An isoleucine sits just past a run of six aspartates in this target, offering a greasy foothold beside a strongly acidic stretch. The target is a response regulator receiver domain-containing protein from Bacteroidota, and its partner here is an 86-residue minibinder. All structures and binding outcomes below come from computation, not from measurement.

The target sequence: MEDRIICFLIDDDDDDQEIFSLALSNIDENIHCITANDGIDALTRLNTEDKFTPNFIFLDLNMVRMNGRECLSEIRKIPRLDSIPVIIYSTSSEQRDIMETKTLGAADYIVKPSSMALLEKRLEQVLRGYHT

The starting binder: PTAMEAIRESFVLSPKDEALAQQMIDAFVAGDPERGFALMYELAESLIPKDKRTHEARIKVNNRLYRIMYEEGKRLGLSKERLREQ

Predicted starting complex, target first:
Amino acid sequence: MEDRIICFLIDDDDDDQEIFSLALSNIDENIHCITANDGIDALTRLNTEDKFTPNFIFLDLNMVRMNGRECLSEIRKIPRLDSIPVIIYSTSSEQRDIMETKTLGAADYIVKPSSMALLEKRLEQVLRGYHT
Amino acid sequence: PTAMEAIRESFVLSPKDEALAQQMIDAFVAGDPERGFALMYELAESLIPKDKRTHEARIKVNNRLYRIMYEEGKRLGLSKERLREQ
Repeated sequence: MEDRIICFLIDDDDDDQEIFSLALSNIDENIHCITANDGIDALTRLNTEDKFTPNFIFLDLNMVRMNGRECLSEIRKIPRLDSIPVIIYSTSSEQRDIMETKTLGAADYIVKPSSMALLEKRLEQVLRGYHT
Repeated sequence: PTAMEAIRESFVLSPKDEALAQQMIDAFVAGDPERGFALMYELAESLIPKDKRTHEARIKVNNRLYRIMYEEGKRLGLSKERLREQ
């Protein structure tokens, strides 16, 4: 029985979710992508399902009901997730956004690329850092 | 739905856009993903008014087009490699 990597994507765009899942499956078919459509639903699941502990959390900044900064701050308050990397996954390349999210506890920051090849490459680099 | 039907549901197509979309679909179906992706990016630029071509707009359009082509590949029984960008 092989270990399975669980990536939890918090993003309110269905197309982004599908593309992200496809990119992960192209890297390694044994990586599982679980999605939440907004920060409130994501936090509800993380707070009420003690057994749900993803290996990576990817978090969009620009969500309608709860912005990603709020969501990141709340995730960092959950003790069982202390060692779980939260990676920002956002269209913003603003240095302020990068610096603020790192201060709030993000492990890395991915600017959403416009191509599948670039997305796969960037995700593989991030996932490889986990294994070091 | 077919890829062309899904594109028409998602976007308002000029005659140029119609031709680009069909060429894109044909390239992916023929197993030429390099040409397919080049046409996808050309179509995406054409679908966005020149003064509104932001990074976010490109992402939204490209992701929609990619998702449509992925579903078309499944409908036609094509391998995932036909939709892999090098």

The binder lays its fourth helix across the site. The early turns meet target loops at T91 and K112 to S114, while the later turns follow the target helix bearing that isoleucine, I19, along with D15, D16, E18 and L22. The binder's closing loop reaches target N26, A117 and E120. Each candidate makes one or two swaps in the template, meaning the best design so far, and is compared with it.

## Y66→F

Would Y66→F strengthen how the binder grips the target? No, the predicted grip is far weaker. Binder Y66, on the fourth helix, rests against a hydrophobic patch of target I19, L22 and M116. Phenylalanine keeps the ring and drops only the hydroxyl, yet this candidate has no reliable placement on the target. The hydroxyl may matter, though the contacts don't reveal why.

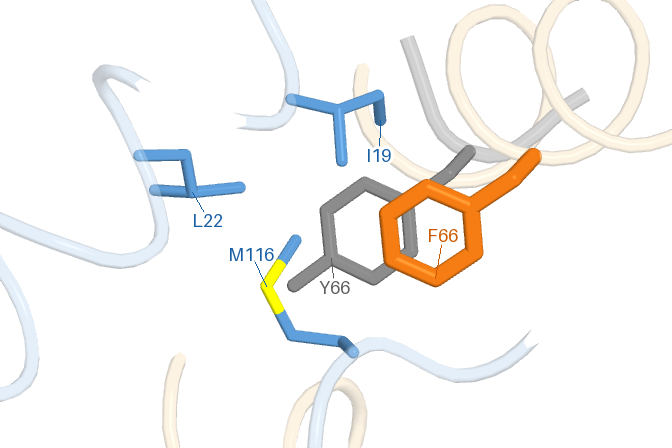
Y66→F beside target I19, L22 and M116, with the old side chain in gray, the new one in orange and target residues in blue. The close-ups each come from a single predicted structure, whose polar contacts are dashed; only those that persist from model to model count as bonds in the text.

## I59→V

If I59→V were made, would binding suffer? No, predicted binding actually improves a great deal. Binder I59, on the same helix, touches target K112 and S114. Valine keeps those neighbors and adds target T91, suggesting that the shorter branched side chain nestles better between the loops. Binder Y41 also comes against target S115, while binder N62 loses its hydrogen bond to the target's S114 backbone. V59 joins the template.

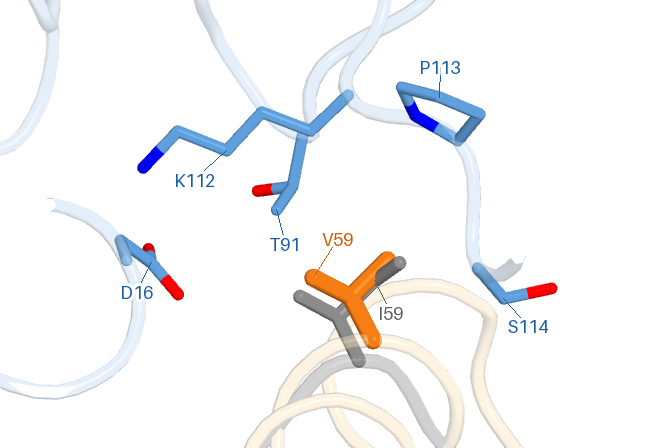
I59→V among target D16, T91, K112, P113 and S114.

## E56→L

Is the E56→L candidate worth pursuing for binding? No, it is predicted to bind worse. Near the start of the binder's fourth helix, glutamate and leucine each lean on target T91, and the candidate even gains a salt bridge from binder K60 to target D13. The contacts don't account for the decline, though a polar side chain may suit this spot better.

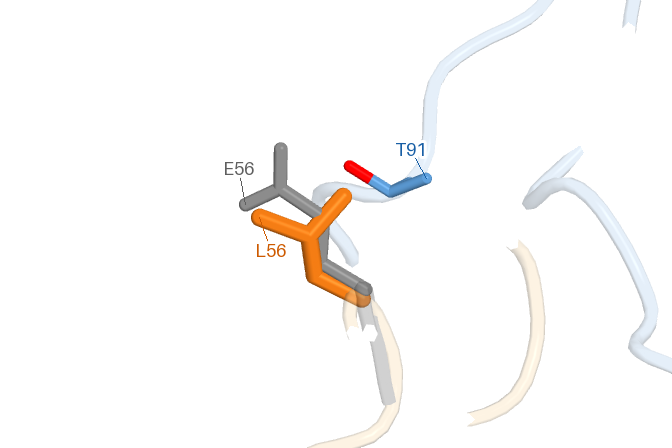
E56→L next to target T91.

## E85→L

Would E85→L tighten the binder's hold? No, computed binding stays roughly where it was. Binder E85, in the closing loop, lies against target A117, whereas leucine finds no lasting partner. Elsewhere, binder N62 settles against target S114. The loop contact seems to contribute little in this template, which keeps its glutamate.

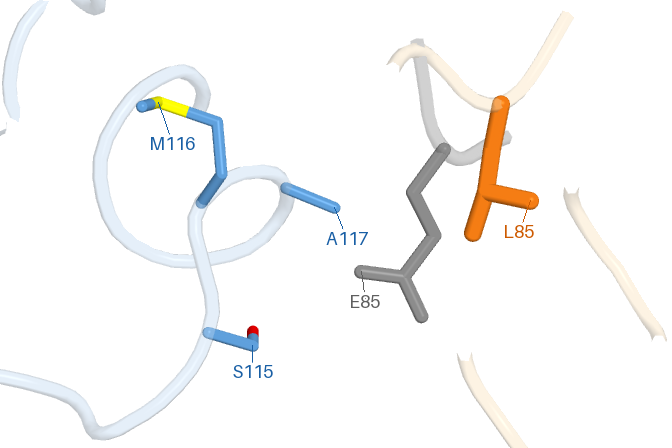
E85→L near target S115, M116 and A117.

## V59→Q

If V59→Q were made, would binding suffer? Yes, it is expected to suffer. Glutamine still touches target K112 and S114 and adds a hydrogen bond to target D16, while binder K60 pairs with target D13. But neither binder position 59 nor binder H55 now rests on target T91. The new polar contacts apparently don't repay the loss of valine's compact fit.

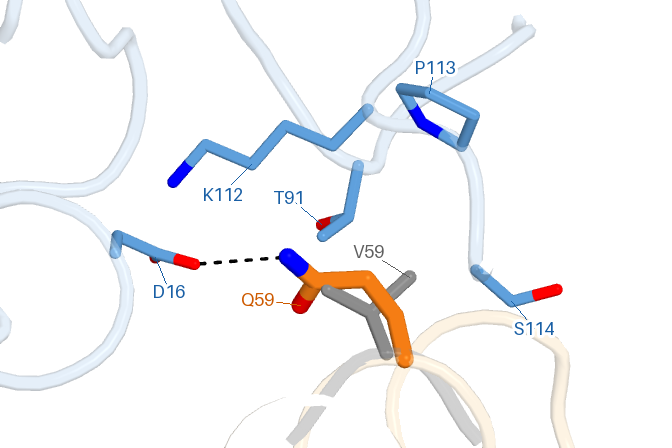
V59→Q with target D16, T91, K112, P113 and S114.

## R67→P + Y70→M

Is R67→P + Y70→M worth pursuing? No, its modelled binding is far worse. In the template, binder R67 forms a salt bridge with target D15 and lies along E18, and binder Y70 covers target L22. The candidate yields no trustworthy bound structure. Proline removes a positive charge and tends to disrupt helices, making it a plausible culprit, but the methionine's share is unknown.

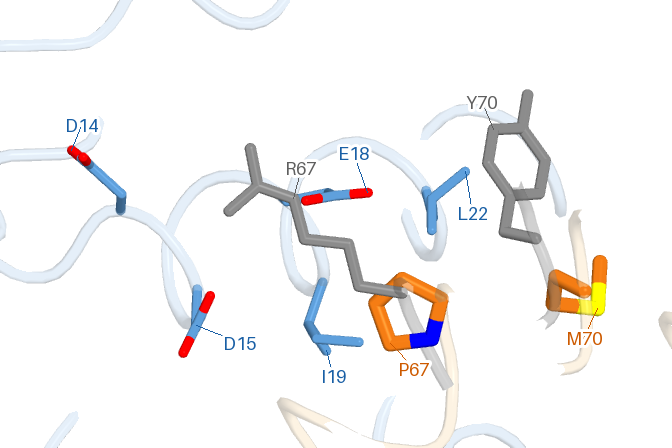
R67→P + Y70→M facing target D14, D15, E18, I19 and L22.

## R58→Y

Would R58→Y strengthen the grip? No, predicted binding is about the same. Although it belongs to the binder's fourth helix, R58 only grazes target S114, and tyrosine does likewise. Binder N62 regains its hydrogen bond to the target's S114 backbone as binder Y41 leaves target S115. Position 58 looks peripheral, and the template keeps arginine.

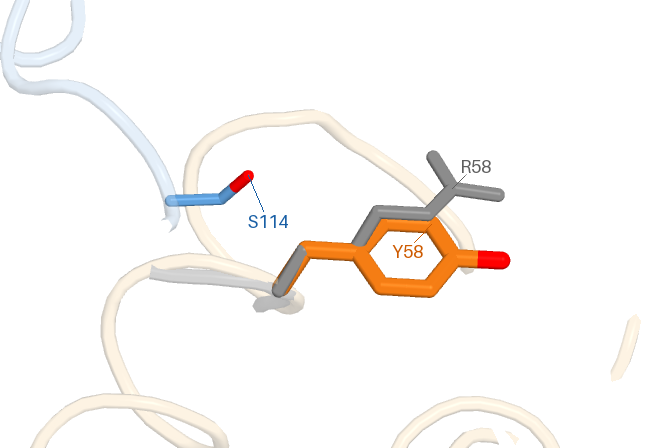
R58→Y beside target S114.

## V59→L + N63→G

Would binding suffer under V59→L + N63→G? Yes, the prediction is that it suffers badly. Binder V59 normally fits against target T91, K112 and S114, while binder N63 hydrogen-bonds to target D16 and touches I19. With the swaps, no dependable docking emerges. Leucine may crowd the loops, and glycine both removes a side chain and can loosen a helix, so either could be responsible.

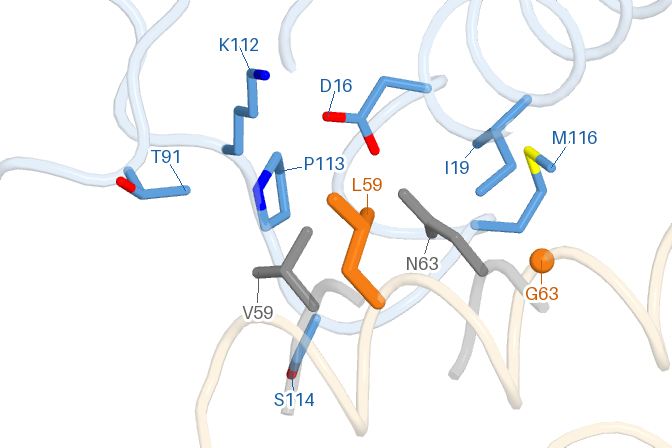
V59→L + N63→G amid target D16, I19, T91, K112 and S114.

## N62→H + N63→K

Is N62→H + N63→K a candidate to pursue for binding? No, it is computed to bind far worse. In the template, binder N62 merely brushes target S114, while binder N63 engages target D16 and I19. Lysine might seem a natural partner for the nearby acids, but this candidate cannot be placed with confidence. That leaves no new contacts to show which swap is at fault.

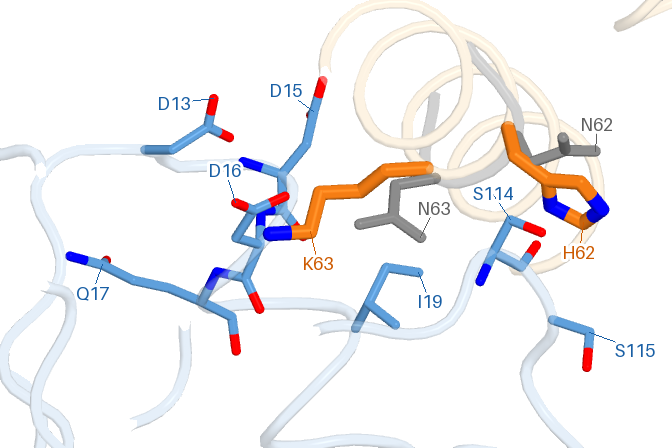
N62→H + N63→K laid onto the template's pose, near target D13, D15, D16, I19, S114 and S115.

## N63→H + Y70→E

Would N63→H + Y70→E give a firmer grip? No, the modelled grip weakens sharply. Histidine keeps asparagine's contacts with target D16 and I19, adding a touch on S114 and a hydrogen bond to the P113 backbone. Glutamate, like the tyrosine before it, meets target L22, while binder Y41 slips off target S115. Putting a charge against leucine, near an acidic surface, may be the costly part, but the swaps aren't tested separately.

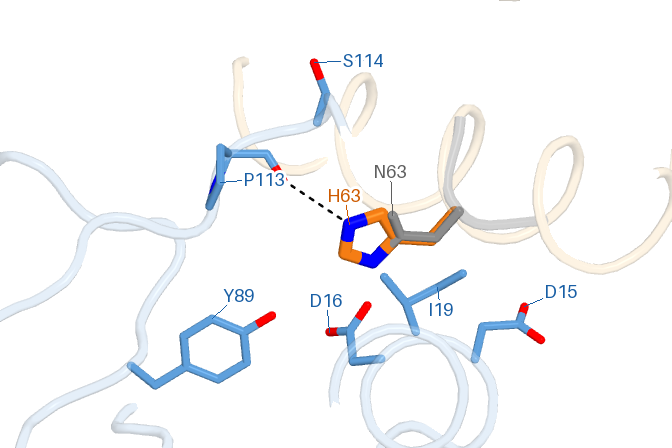
N63→H among target D15, D16, I19, Y89, P113 and S114.

## K60→E + E85→D

If K60→E + E85→D were made, would binding suffer? Yes, predicted binding falls steeply. Binder K60, on the fourth helix, only skims target D13, and binder E85 touches target A117. After the swaps, the bound arrangement is uncertain. Glutamate at 60 could be repelled by the target's aspartates, and aspartate at 85 shortens the loop's reach, so both may contribute.

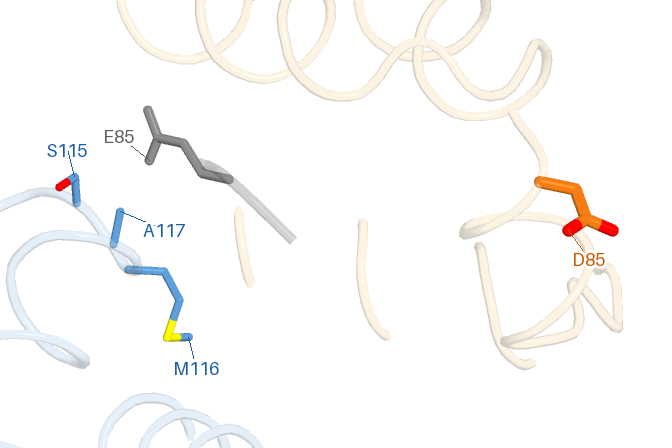
E85→D laid onto the template's pose, beside target S115, M116 and A117.

## Y66→D + E85→F

Is Y66→D + E85→F worth taking further? No, it is expected to bind much worse. Where binder Y66 spans target I19, L22 and M116, aspartate reaches only I19. Phenylalanine at binder position 85 preserves the contact with target A117. Trading a broad ring for a small acid on a hydrophobic patch is the likelier cause, though the pairing leaves that unproven.

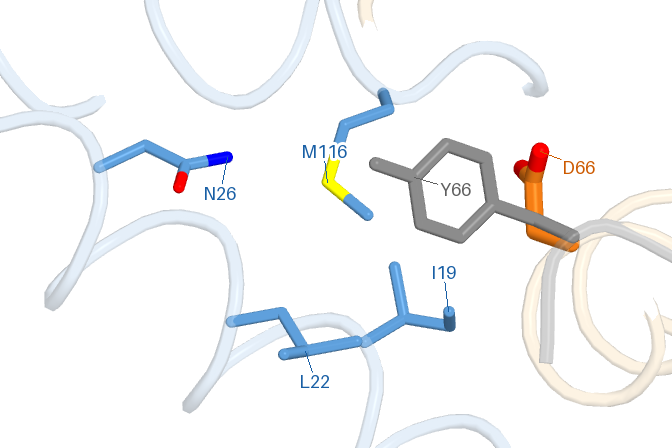
Y66→D with target I19, L22, N26 and M116.

## N63→Y + E71→H

Would N63→Y + E71→H strengthen the binder's hold? Yes, it strengthens predicted binding. Tyrosine gives up asparagine's hydrogen bond to target D16, instead lying against D16 and I19 and hydrogen-bonding to the target's P113 backbone. Farther along the helix, binder E71 had put a negative charge close to target E18, and histidine replaces that repulsion with close contact and a hydrogen bond.

The closing loop gains hydrogen bonds too, from binder R84 to the target's N26 backbone and from binder E85 to target S115 and the M116 backbone. Neither swap can claim the credit alone, and both join V59 in the template.

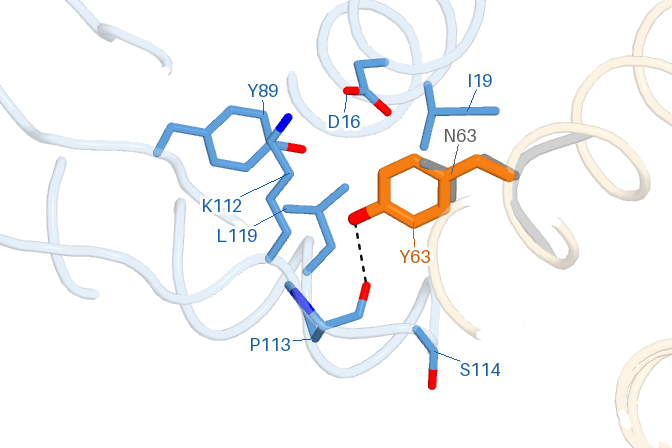
N63→Y among target D16, I19, Y89, P113 and L119.

## Y63→R + R67→P

Would binding suffer with Y63→R + R67→P? Yes, computed binding suffers heavily. Arginine at 63 forms salt bridges with target D13 and D16, but abandons tyrosine's contacts with I19 and P113 and approaches the target's positive K112. Proline touches only target I19, forfeiting the salt bridges from binder R67 to target D15 and E18. Binder K80 gains contacts with target S25 and N26, while binder E85 lets go of target S115. Lost packing, lost charge pairs and a strained helix could all play a part.

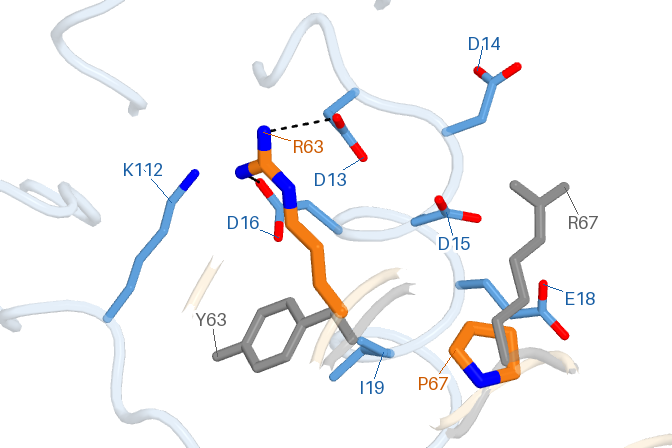
Y63→R + R67→P facing target D13, D14, D15, D16, E18, I19 and K112.

## E56→I

Is the E56→I candidate worth pursuing? No, it is predicted to bind far worse. Binder E56 rests on target T91, and with isoleucine there is no convincing bound structure to inspect. Taken with the earlier leucine, this suggests that the position prefers glutamate's polarity to a greasy side chain. Isoleucine's branching close to the backbone may also be awkward here.

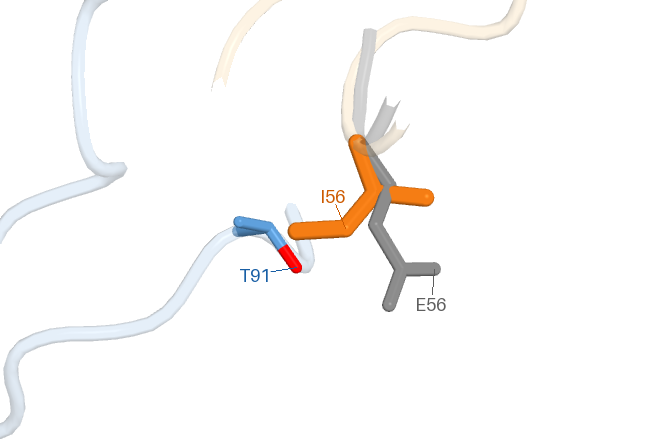
E56→I laid onto the template's pose, next to target T91.

## Y63→F

Would Y63→F improve the grip? No, modelled binding stays roughly level. Phenylalanine lies against target D16 and I19 as tyrosine does, but cannot hydrogen-bond to the target's P113 backbone. The ring therefore seems to matter more than the hydroxyl here, in contrast to binder position 66, where the same swap is costly. The template keeps Y63.

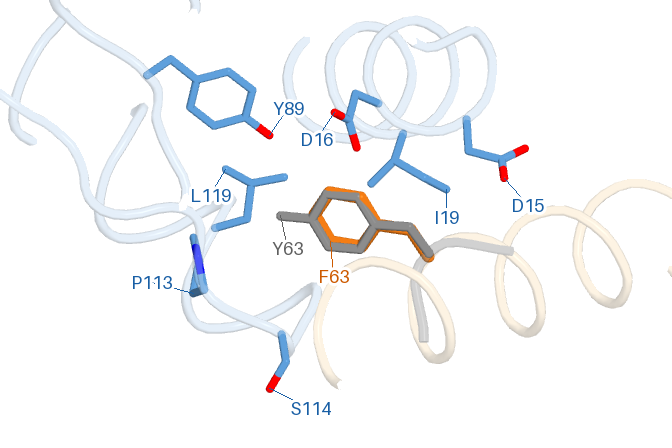
Y63→F beside target D16, I19, Y89, P113 and L119.

## Y63→N + E85→Y

If Y63→N + E85→Y were made, would binding suffer? Yes, predicted binding declines. Asparagine recovers its hydrogen bond to target D16 and still touches I19, but the ring and its link to target P113 are gone. Tyrosine at 85 finds no stable partner, whereas glutamate hydrogen-bonds to target S115 and the backbone of M116 and A117. Binder R84 also loses its bond to the target's N26 backbone, though binder K60 pairs with target D13. Either swap could explain the decline, and neither is kept.

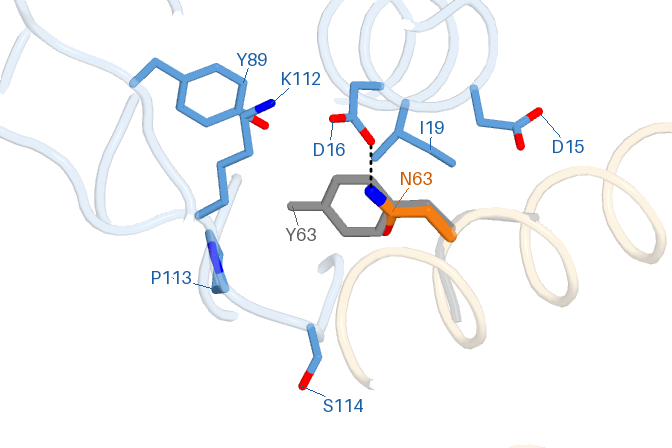
Y63→N with target D15, D16, I19, P113 and S114.

## The design and its target

The best design overall carries I59→V + N63→Y + E71→H. It is predicted to bind far better than the starting binder, with a confidently modelled interface.

Its sequence: PTAMEAIRESFVLSPKDEALAQQMIDAFVAGDPERGFALMYELAESLIPKDKRTHEARVKVNYRLYRIMYHEGKRLGLSKERLREQ

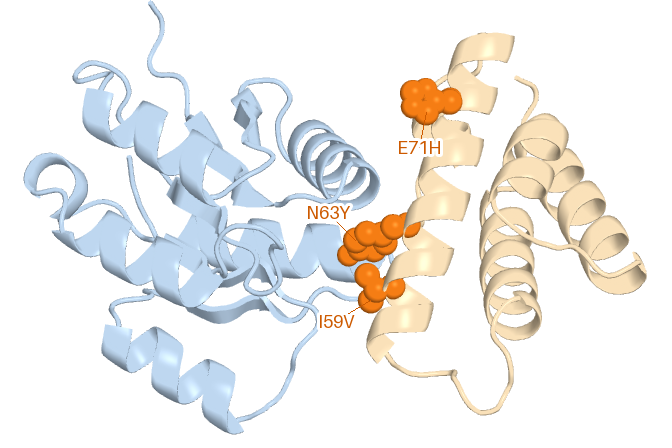
The whole final complex, with the target in pale blue, the binder in pale orange and side chains that differ from the start as orange spheres.

The predictions favor a binder helix whose chemistry changes along its length to match the target. At the loop end, they favor a compact valine at binder position 59, fitted against target T91, K112 and S114, with binder H55 and E56 alongside. In the middle, they favor aromatic rings over target I19, L22 and M116: tyrosine or phenylalanine at binder position 63, and tyrosine specifically at 66. Binder Y70 extends that cover, though it is never varied alone.

Along the target's acidic stretch, the favored design uses binder R64 and R67 for salt bridges and puts histidine at 71 opposite target E18. In its closing loop, R84 pairs with target E120, and E85 hydrogen-bonds around target S115 to A117. The case for these rests mostly on modelled contacts and paired swaps.

The predictions argue against longer side chains at binder position 59, greasy ones at 56 and dropping the hydroxyl at 66. More tentatively, since these swaps come in pairs, they disfavor proline or glycine within the binding helix, lysine or arginine at 63, and acids facing either the target's hydrophobic patch or its run of aspartates.